# Shaping a nanobody against YoeB

The target is the bacterial endoribonuclease YoeB: MKVTFTRDGWADYTSWANERATLKRINRMIEEAVRDPAVGIGKPERLSHNLSGYWSRRITDEHRLVYRVRDEELVIVQARYHY

The starting nanobody, numbered sequentially rather than by an antibody scheme, is: QLQLVESGGGLVQAGGSMRLSCAASGTIDDYYVGWHRQAPGKQRELVARIFGTLTYYDDSVKGRFTISRDNTKNTVYLQMNSLKVEDTAVYYCAARDVGDTPDSSGRKIYWGQGTQVTVSS

The predicted pose of the binder on its target:
Amino acid sequence: MKVTFTRDGWADYTSWANERATLKRINRMIEEAVRDPAVGIGKPERLSHNLSGYWSRRITDEHRLVYRVRDEELVIVQARYHY
Amino acid sequence: QLQLVESGGGLVQAGGSMRLSCAASGTIDDYYVGWHRQAPGKQRELVARIFGTLTYYDDSVKGRFTISRDNTKNTVYLQMNSLKVEDTAVYYCAARDVGDTPDSSGRKIYWGQGTQVTVSS
Repeated sequence: MKVTFTRDGWADYTSWANERATLKRINRMIEEAVRDPAVGIGKPERLSHNLSGYWSRRITDEHRLVYRVRDEELVIVQARYHY
Repeated sequence: QLQLVESGGGLVQAGGSMRLSCAASGTIDDYYVGWHRQAPGKQRELVARIFGTLTYYDDSVKGRFTISRDNTKNTVYLQMNSLKVEDTAVYYCAARDVGDTPDSSGRKIYWGQGTQVTVSS
């Protein structure tokens, strides 16, 4: 399955460049979500019960990885708590 | 295109409670939806935001305000408790696309017209 980042998702992802441990955790979450959006670390949860298809995983207590599966793509929409 | 209509504002005594509603003209499933407020002479500031089950609160309102959505309606609520005079402002509902649609043109923000909240001492 292809991995795609939205503009916000990419900005969030790259903002972790100097936080090696967190970046490794995020990379693992993405690899696991590609295999199965519902299975893996970070307590995967659906954000919507209906057709939207959004999921989240806990990066830390504050920060979430938010992603969607559509058209054989895993789309990363958020990878940081936003103010 | 997306239209937002706020309701529920008014006059309330300090320490009181009030619930604001934001009705959207279409689905908000792909939108961050939030409440901003603008007091006289101040900049508009984000108060709370929701996306699915994920919420954000400004530090000034944590523990007092609760944002929620009705999963069967395109409506977002702001429950405001323990209101203070400093909470007096025009409250605006706002929606911003999460950036995963073909026409997510630079993350346009849709604004409601605002509802006045006045907290008297």

Every structure here, and every verdict on whether an edit strengthens, weakens or preserves binding, is computed rather than measured.

## The loops around YoeB's strands

What happens if we change the nanobody's leucine 54 to tyrosine in CDR2 and valine 98 to tryptophan in CDR3? Predicted affinity decreases sharply. Leu54 rests against target Leu47 and Arg64, and Val98 against target Tyr54, whereas the mutant cannot be placed reliably. One or both sites may lack room for a large ring. The starting design remains the incumbent, our best so far.

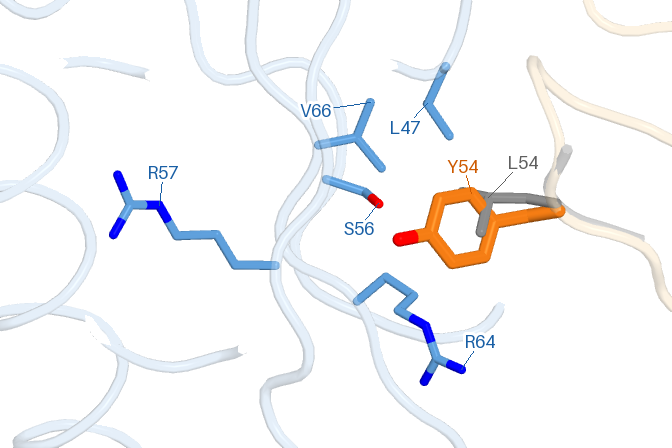
Leucine 54 to tyrosine is laid onto the incumbent's pose, with the old side chain gray, the new one orange, and target residues including Leu47 and Arg64 blue. Throughout, dashed lines are the polar contacts of just the one model drawn; the description keeps to bonds found in a majority of the models.

What about CDR1, with aspartate 29 to threonine and tyrosine 32 to methionine? This pair is predicted to be very harmful. Asp29 only grazes target Ser52 and Tyr54, but Tyr32 hydrogen-bonds to target Gln78, a role methionine fills poorly. That may be the trouble, though the mutant gives no dependable structure to check.

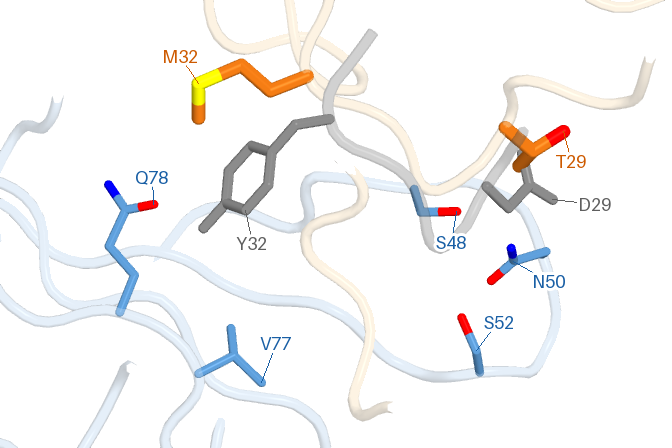
Aspartate 29 to threonine and tyrosine 32 to methionine appear with target Asn50, Ser52 and Gln78.

Suppose we take phenylalanine 51 to tryptophan in CDR2, along with valine 98 to isoleucine? We expect a much weaker binder. Phe51 lies against target Leu47 and Tyr54, and Val98 shares that tyrosine. Both replacements are larger and could crowd this patch, but where the mutant sits is uncertain.

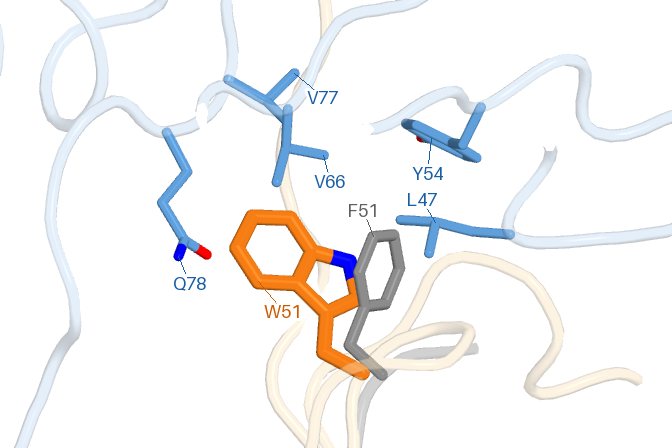
Phenylalanine 51 to tryptophan is overlaid on the incumbent's pose beside target Leu47, Tyr54 and Val66.

How does valine 98 to isoleucine fare when paired with leucine 54 to glutamine? The modelled interface deteriorates badly, leaving no trustworthy arrangement. Polar glutamine may be a poor partner for target Leu47, although the shared isoleucine edit, beside target Tyr54, could also be responsible.

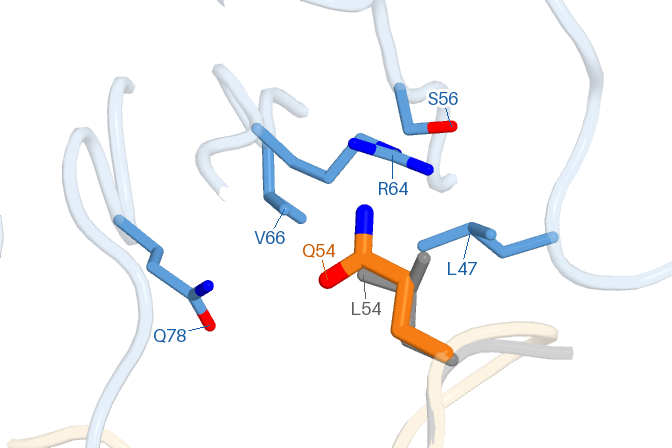
Leucine 54 to glutamine is overlaid on the incumbent's pose near target Leu47, Arg64 and Val66.

## CDR2 and the loop around target Leu47

What if two glycines acquire side chains, glycine 52 to tryptophan in CDR2 and glycine 99 to leucine in CDR3? Predicted affinity increases, and this mutant becomes the incumbent. The glycines hardly reach YoeB, whereas Trp52 covers target Leu47, Ser48 and Asn50, and Leu99 leans on target Arg68. Binder Asp30 and Asp100 lose their salt bridges to that arginine, and Asp100 trades target Arg70 for Arg7. The added packing plausibly outweighs the lost charge pairs.

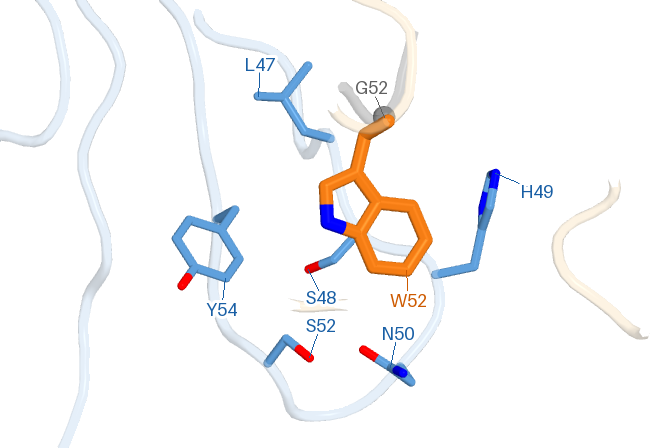
Glycine 52 to tryptophan is shown with target Leu47, Ser48 and Asn50.

What follows from returning tryptophan 52 to glycine while changing arginine 96 to glutamate in CDR3? The edits are predicted to destabilize the complex. The ring's packing disappears, as does the salt bridge from Arg96 to target Asp8, which an acidic glutamate cannot replace. A new backbone hydrogen bond between binder Thr53 and target Leu47 apparently does not compensate.

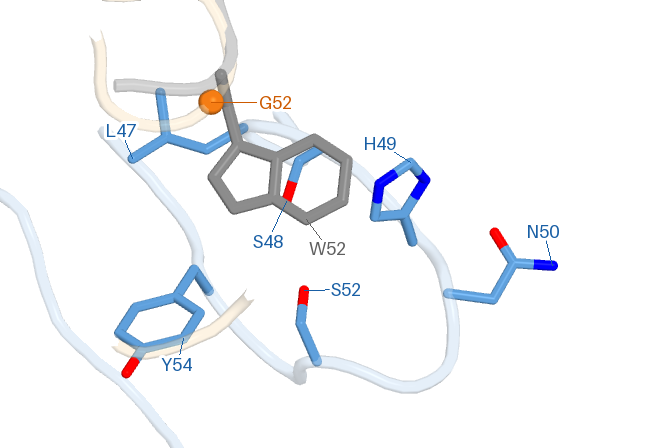
Tryptophan 52 to glycine is shown beside target Leu47, Ser48 and Asn50.

And if tryptophan 52 to glycine comes with threonine 101 to serine in CDR3? Predicted affinity again decreases. Thr101 has no lasting contact to lose, and Ser101 brushes target Arg7, against which binder Pro102 now settles. Losing the tryptophan's hold on the target loop is the likelier cause, though neither mutant tests it alone.

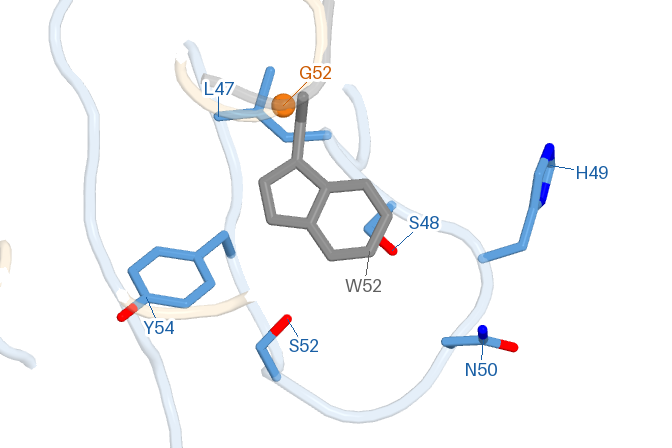
Tryptophan 52 to glycine appears with target Leu47, Asn50 and Tyr54.

Where do aspartate 29 to serine and leucine 54 to phenylalanine take us? The mutant is expected to be a weaker binder. Phe54 keeps target Leu47 and reaches Arg64 and Val66 as well. However, Ser29 gives up the hydrogen bond that Asp29 now makes to target Asn50, and binder Tyr56 comes away from target Tyr81. Extra contact at one position need not benefit the whole.

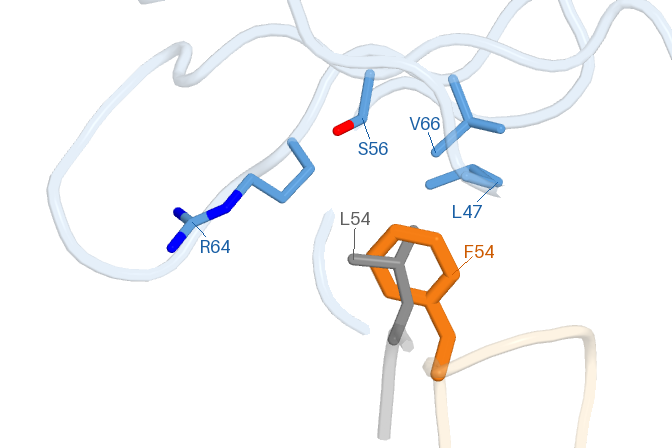
Leucine 54 to phenylalanine is shown among target Leu47, Arg64 and Val66.

## Target Gln78 and the helix around Arg7

What do you expect from tyrosine 32 to lysine, together with serine 105 to proline in CDR3? The modelled interface improves, and both edits are carried forward. Lys32 hydrogen-bonds to target Gln78 as the tyrosine does, position 105 has no steady contact either way, and binder Thr101 gains packing against target Thr6. These contacts explain little, though proline might stiffen the loop.

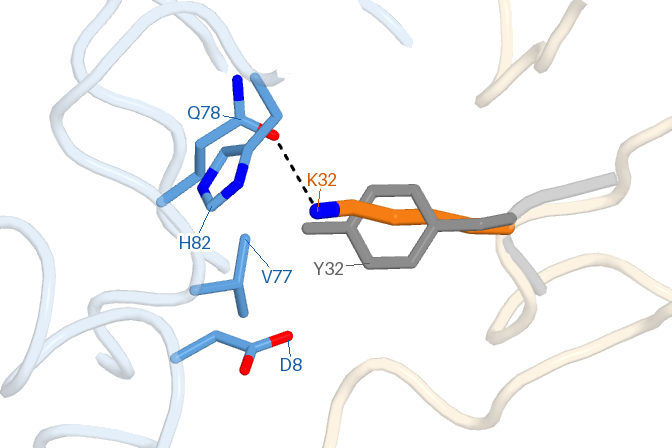
Tyrosine 32 to lysine is shown with target Asp8, Val77 and Gln78.

Staying in CDR3, what of aspartate 100 to glutamine and proline 102 to tyrosine? They are predicted to stabilize the complex, giving us a new incumbent. Gln100 gives up the salt bridge and packing with target Arg7 but keeps the backbone hydrogen bond. Where Pro102 merely skims target Phe5, Tyr102 lies against target Arg7 and Trp10, and binder Ser104 adds a backbone hydrogen bond to that arginine. Aromatic rings pair well with both arginine and tryptophan, which may explain the gain.

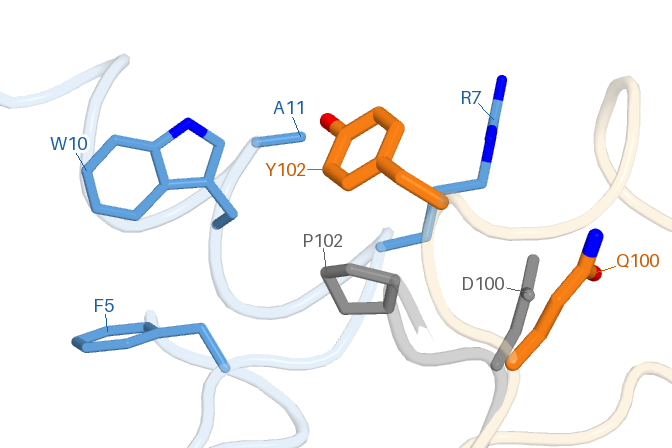
Aspartate 100 to glutamine and proline 102 to tyrosine appear with target Phe5, Arg7 and Trp10.

## The patch around target Tyr54 and its charged neighbours

Back in CDR2, how do phenylalanine 51 to leucine and threonine 53 to valine perform? Predicted affinity falls steeply, and no reliable placement emerges. In the incumbent, Phe51 presses on target Tyr54 and Val66, while Thr53 scarcely meets target Leu47. Leucine is hydrophobic too, but may not fill the space of a flat ring.

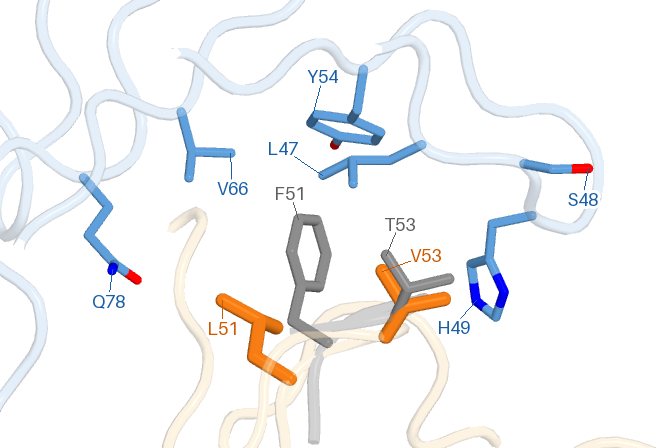
Phenylalanine 51 to leucine and threonine 53 to valine appear with target Leu47, Tyr54 and Val66.

What if CDR3 takes on charges, through valine 98 to lysine and leucine 99 to aspartate? A far weaker binder is expected, with no convincing fit to YoeB. Val98 nestles against target Tyr54 and Val77, where burying a charge is probably costly. Asp99 could in principle pair with target Arg68, which Leu99 touches, but nothing shows that it does.

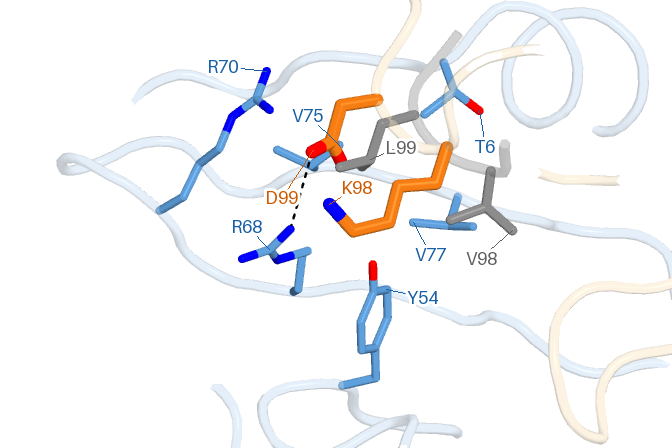
Valine 98 to lysine and leucine 99 to aspartate appear with target Tyr54, Arg68 and Val77.

How about leucine 54 to lysine with arginine 96 to glutamine? The pair is predicted to destabilize the complex severely. Lys54 still touches target Leu47 and forms a salt bridge with target Glu45, but it also approaches the like charge of target Arg64. Gln96 reduces the salt bridge with target Asp8 to a hydrogen bond, and binder Lys32 loses target Gln78. Repulsion and lost pairing could both contribute.

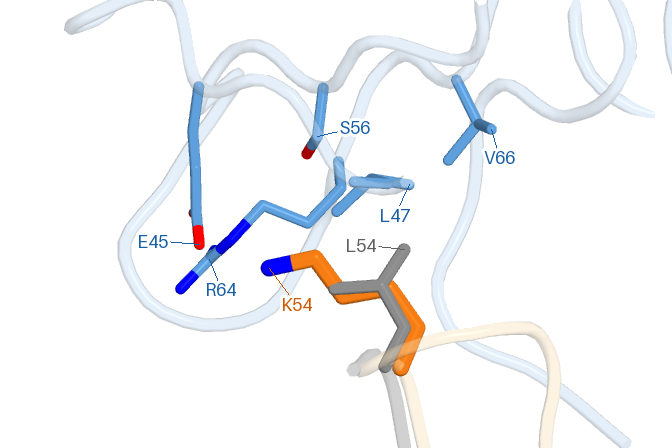
Leucine 54 to lysine is shown with target Glu45, Leu47 and Arg64.

## Across the target's helix and strands

What comes of aspartate 30 to glycine in CDR1, plus tyrosine 102 to aspartate? The modelled interface deteriorates greatly. Gly30 loses the hydrogen bond and packing with target Tyr54, and binder Trp52 leaves that ring too. Despite its complementary charge, Asp102 hardly reaches target Arg7, and binder Gln100 loses its backbone bond there. Two separate regions seem to loosen together.

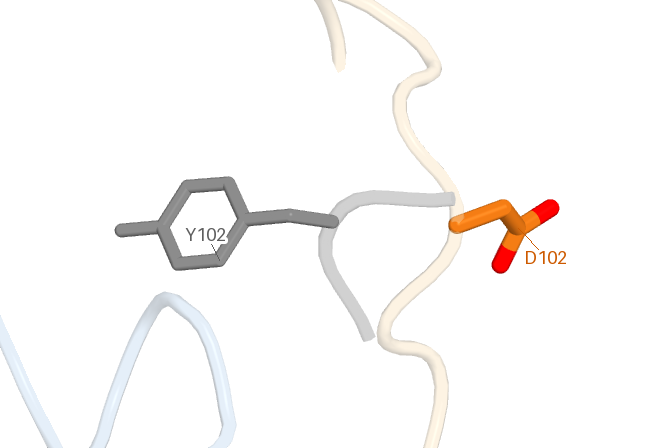
Tyrosine 102 to aspartate is shown with the old binder laid onto the new pose and no target residue near enough to draw.

Which way does the prediction move with valine 98 to isoleucine and tyrosine 102 to proline? Predicted affinity decreases. Ile98 retains target Tyr54 and Val77, and Pro102 touches target Phe5 and Thr6 as well as Arg7 and Trp10, so the contacts do not explain the loss. Isoleucine can fit in this background, which casts some suspicion on its earlier partners, Trp51 and Gln54.

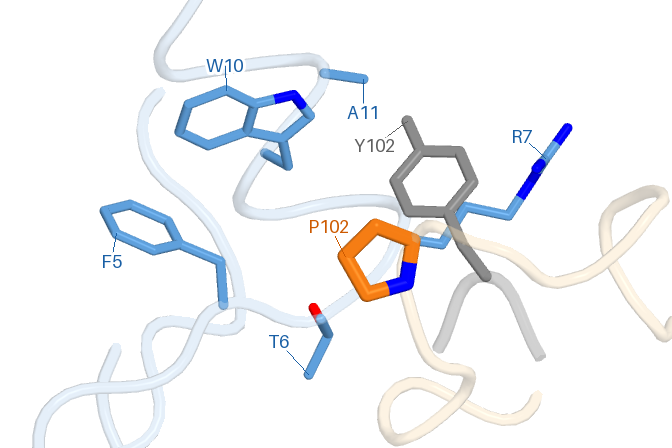
Tyrosine 102 to proline is shown with target Phe5, Thr6, Arg7 and Trp10.

What if phenylalanine 51 to leucine is accompanied by threonine 53 to asparagine? This is predicted to be very harmful, and the mutant's position is unresolved. Thr53 has little contact to lose, and polar and nonpolar replacements now give the same result. That points toward the shared loss of the Phe51 ring from target Tyr54 and Val66, without proving it.

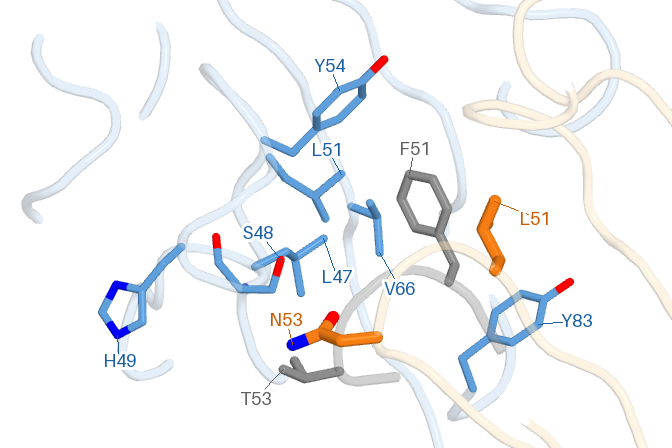
Phenylalanine 51 to leucine and threonine 53 to asparagine appear with target Leu47, Tyr54 and Val66.

How would you judge aspartate 29 to leucine with leucine 99 to tyrosine? We expect a much weaker binder. Tyr99 hydrogen-bonds to target Tyr54 and Arg68 and lies against Tyr54, Arg70 and Val75. Yet Leu29 cannot keep the hydrogen bond to target Asn50, and binder Asp30, while regaining its salt bridge to target Arg68, stops packing against target Tyr54. The disturbance in CDR1 may outweigh whatever the tyrosine adds.

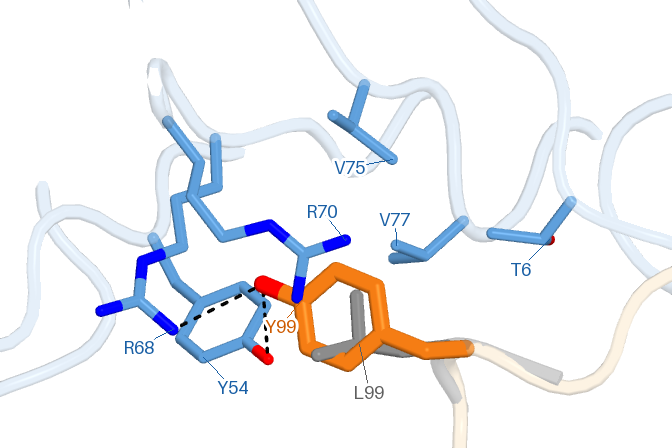
Leucine 99 to tyrosine is shown with target Tyr54, Arg68, Arg70 and Val75.

What happens with glutamine 100 to aspartate and arginine 107 to lysine, both in CDR3? The modelled interface deteriorates. Asp100 keeps the backbone bond to target Arg7, and Lys107 keeps the salt bridge to target Asp8. The visible loss is the hydrogen bond from binder Ser104 to target Arg7, perhaps reflecting a shift in the loop.

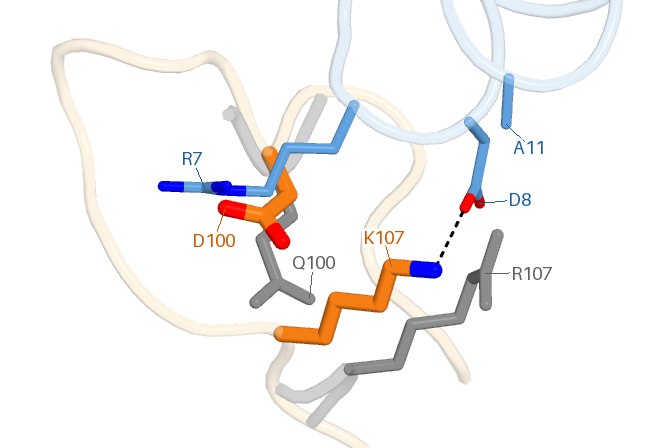
Glutamine 100 to aspartate and arginine 107 to lysine appear with target Arg7, Asp8 and Ala11.

And what if two side chains each grow by a carbon, aspartate 30 to glutamate and valine 98 to leucine? Predicted affinity decreases sharply. Glu30 preserves both kinds of contact with target Tyr54. Leu98 keeps target Val77 and gains a backbone hydrogen bond to target Thr6, but leaves Tyr54. Shape at position 98 may matter, although these contacts only partly explain so large a drop.

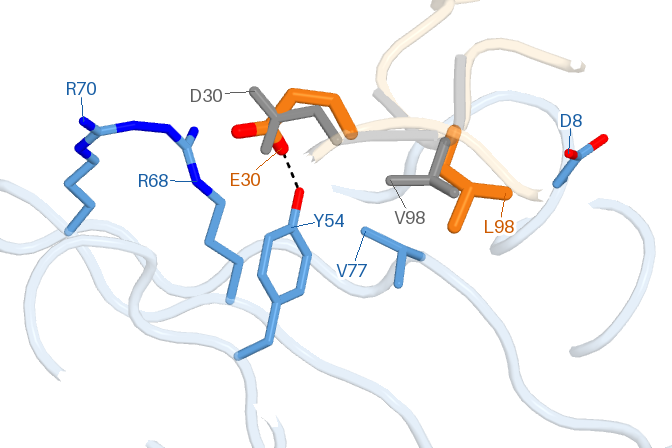
Aspartate 30 to glutamate and valine 98 to leucine appear with target Tyr54, Arg68 and Val77.

## The whole interface

The best design carries tyrosine 32 to lysine, glycine 52 to tryptophan, glycine 99 to leucine, aspartate 100 to glutamine, proline 102 to tyrosine and serine 105 to proline. Its interface is modelled with confidence, and it is expected to be a far stronger binder than the starting nanobody.

Its sequence is: QLQLVESGGGLVQAGGSMRLSCAASGTIDDYKVGWHRQAPGKQRELVARIFWTLTYYDDSVKGRFTISRDNTKNTVYLQMNSLKVEDTAVYYCAARDVLQTYDSPGRKIYWGQGTQVTVSS

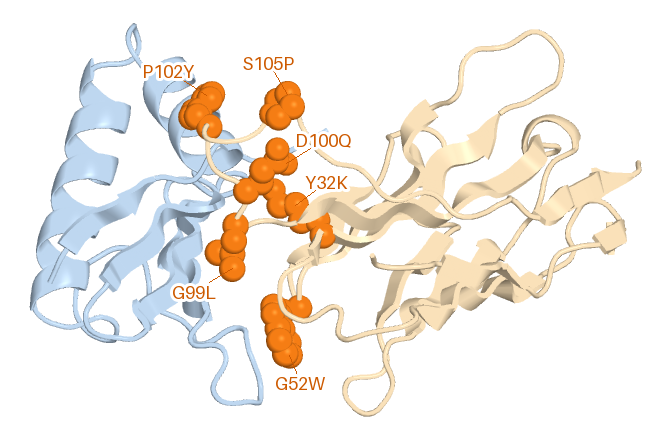
The whole final complex shows YoeB in pale blue and the nanobody in pale orange, with side chains that differ from the start as orange spheres.

So what does YoeB want from a binder? The predictions favor closely fitted hydrophobic side chains around target Leu47, Tyr54, Val66 and Val77, supplied by the binder's Phe51, Trp52, Leu54 and Val98. They also favor Leu99 against target Arg68 and an aromatic Tyr102 against target Arg7 and Trp10. Binder Leu46 and Tyr56 cover the target's end around Tyr83, though neither is varied.

Around this packing, the favored design keeps polar partners: binder Asp29 with target Asn50, Asp30 with target Tyr54, and Lys32 with target Gln78. Binder Arg96 and Arg107 offer positive charge to target Asp8, while Gln100 and Ser104 make backbone hydrogen bonds with target Arg7.

Because the edits come in pairs, each single-position preference is an inference. With that caution, the predictions argue against resizing binder Phe51 or Val98, putting rings or polar groups at 54, stripping the rings from 52 and 102, or removing the charges at 29, 30 and 96. They favor adding packing where the binder hardly reaches the target, while preserving the side chains that already fit.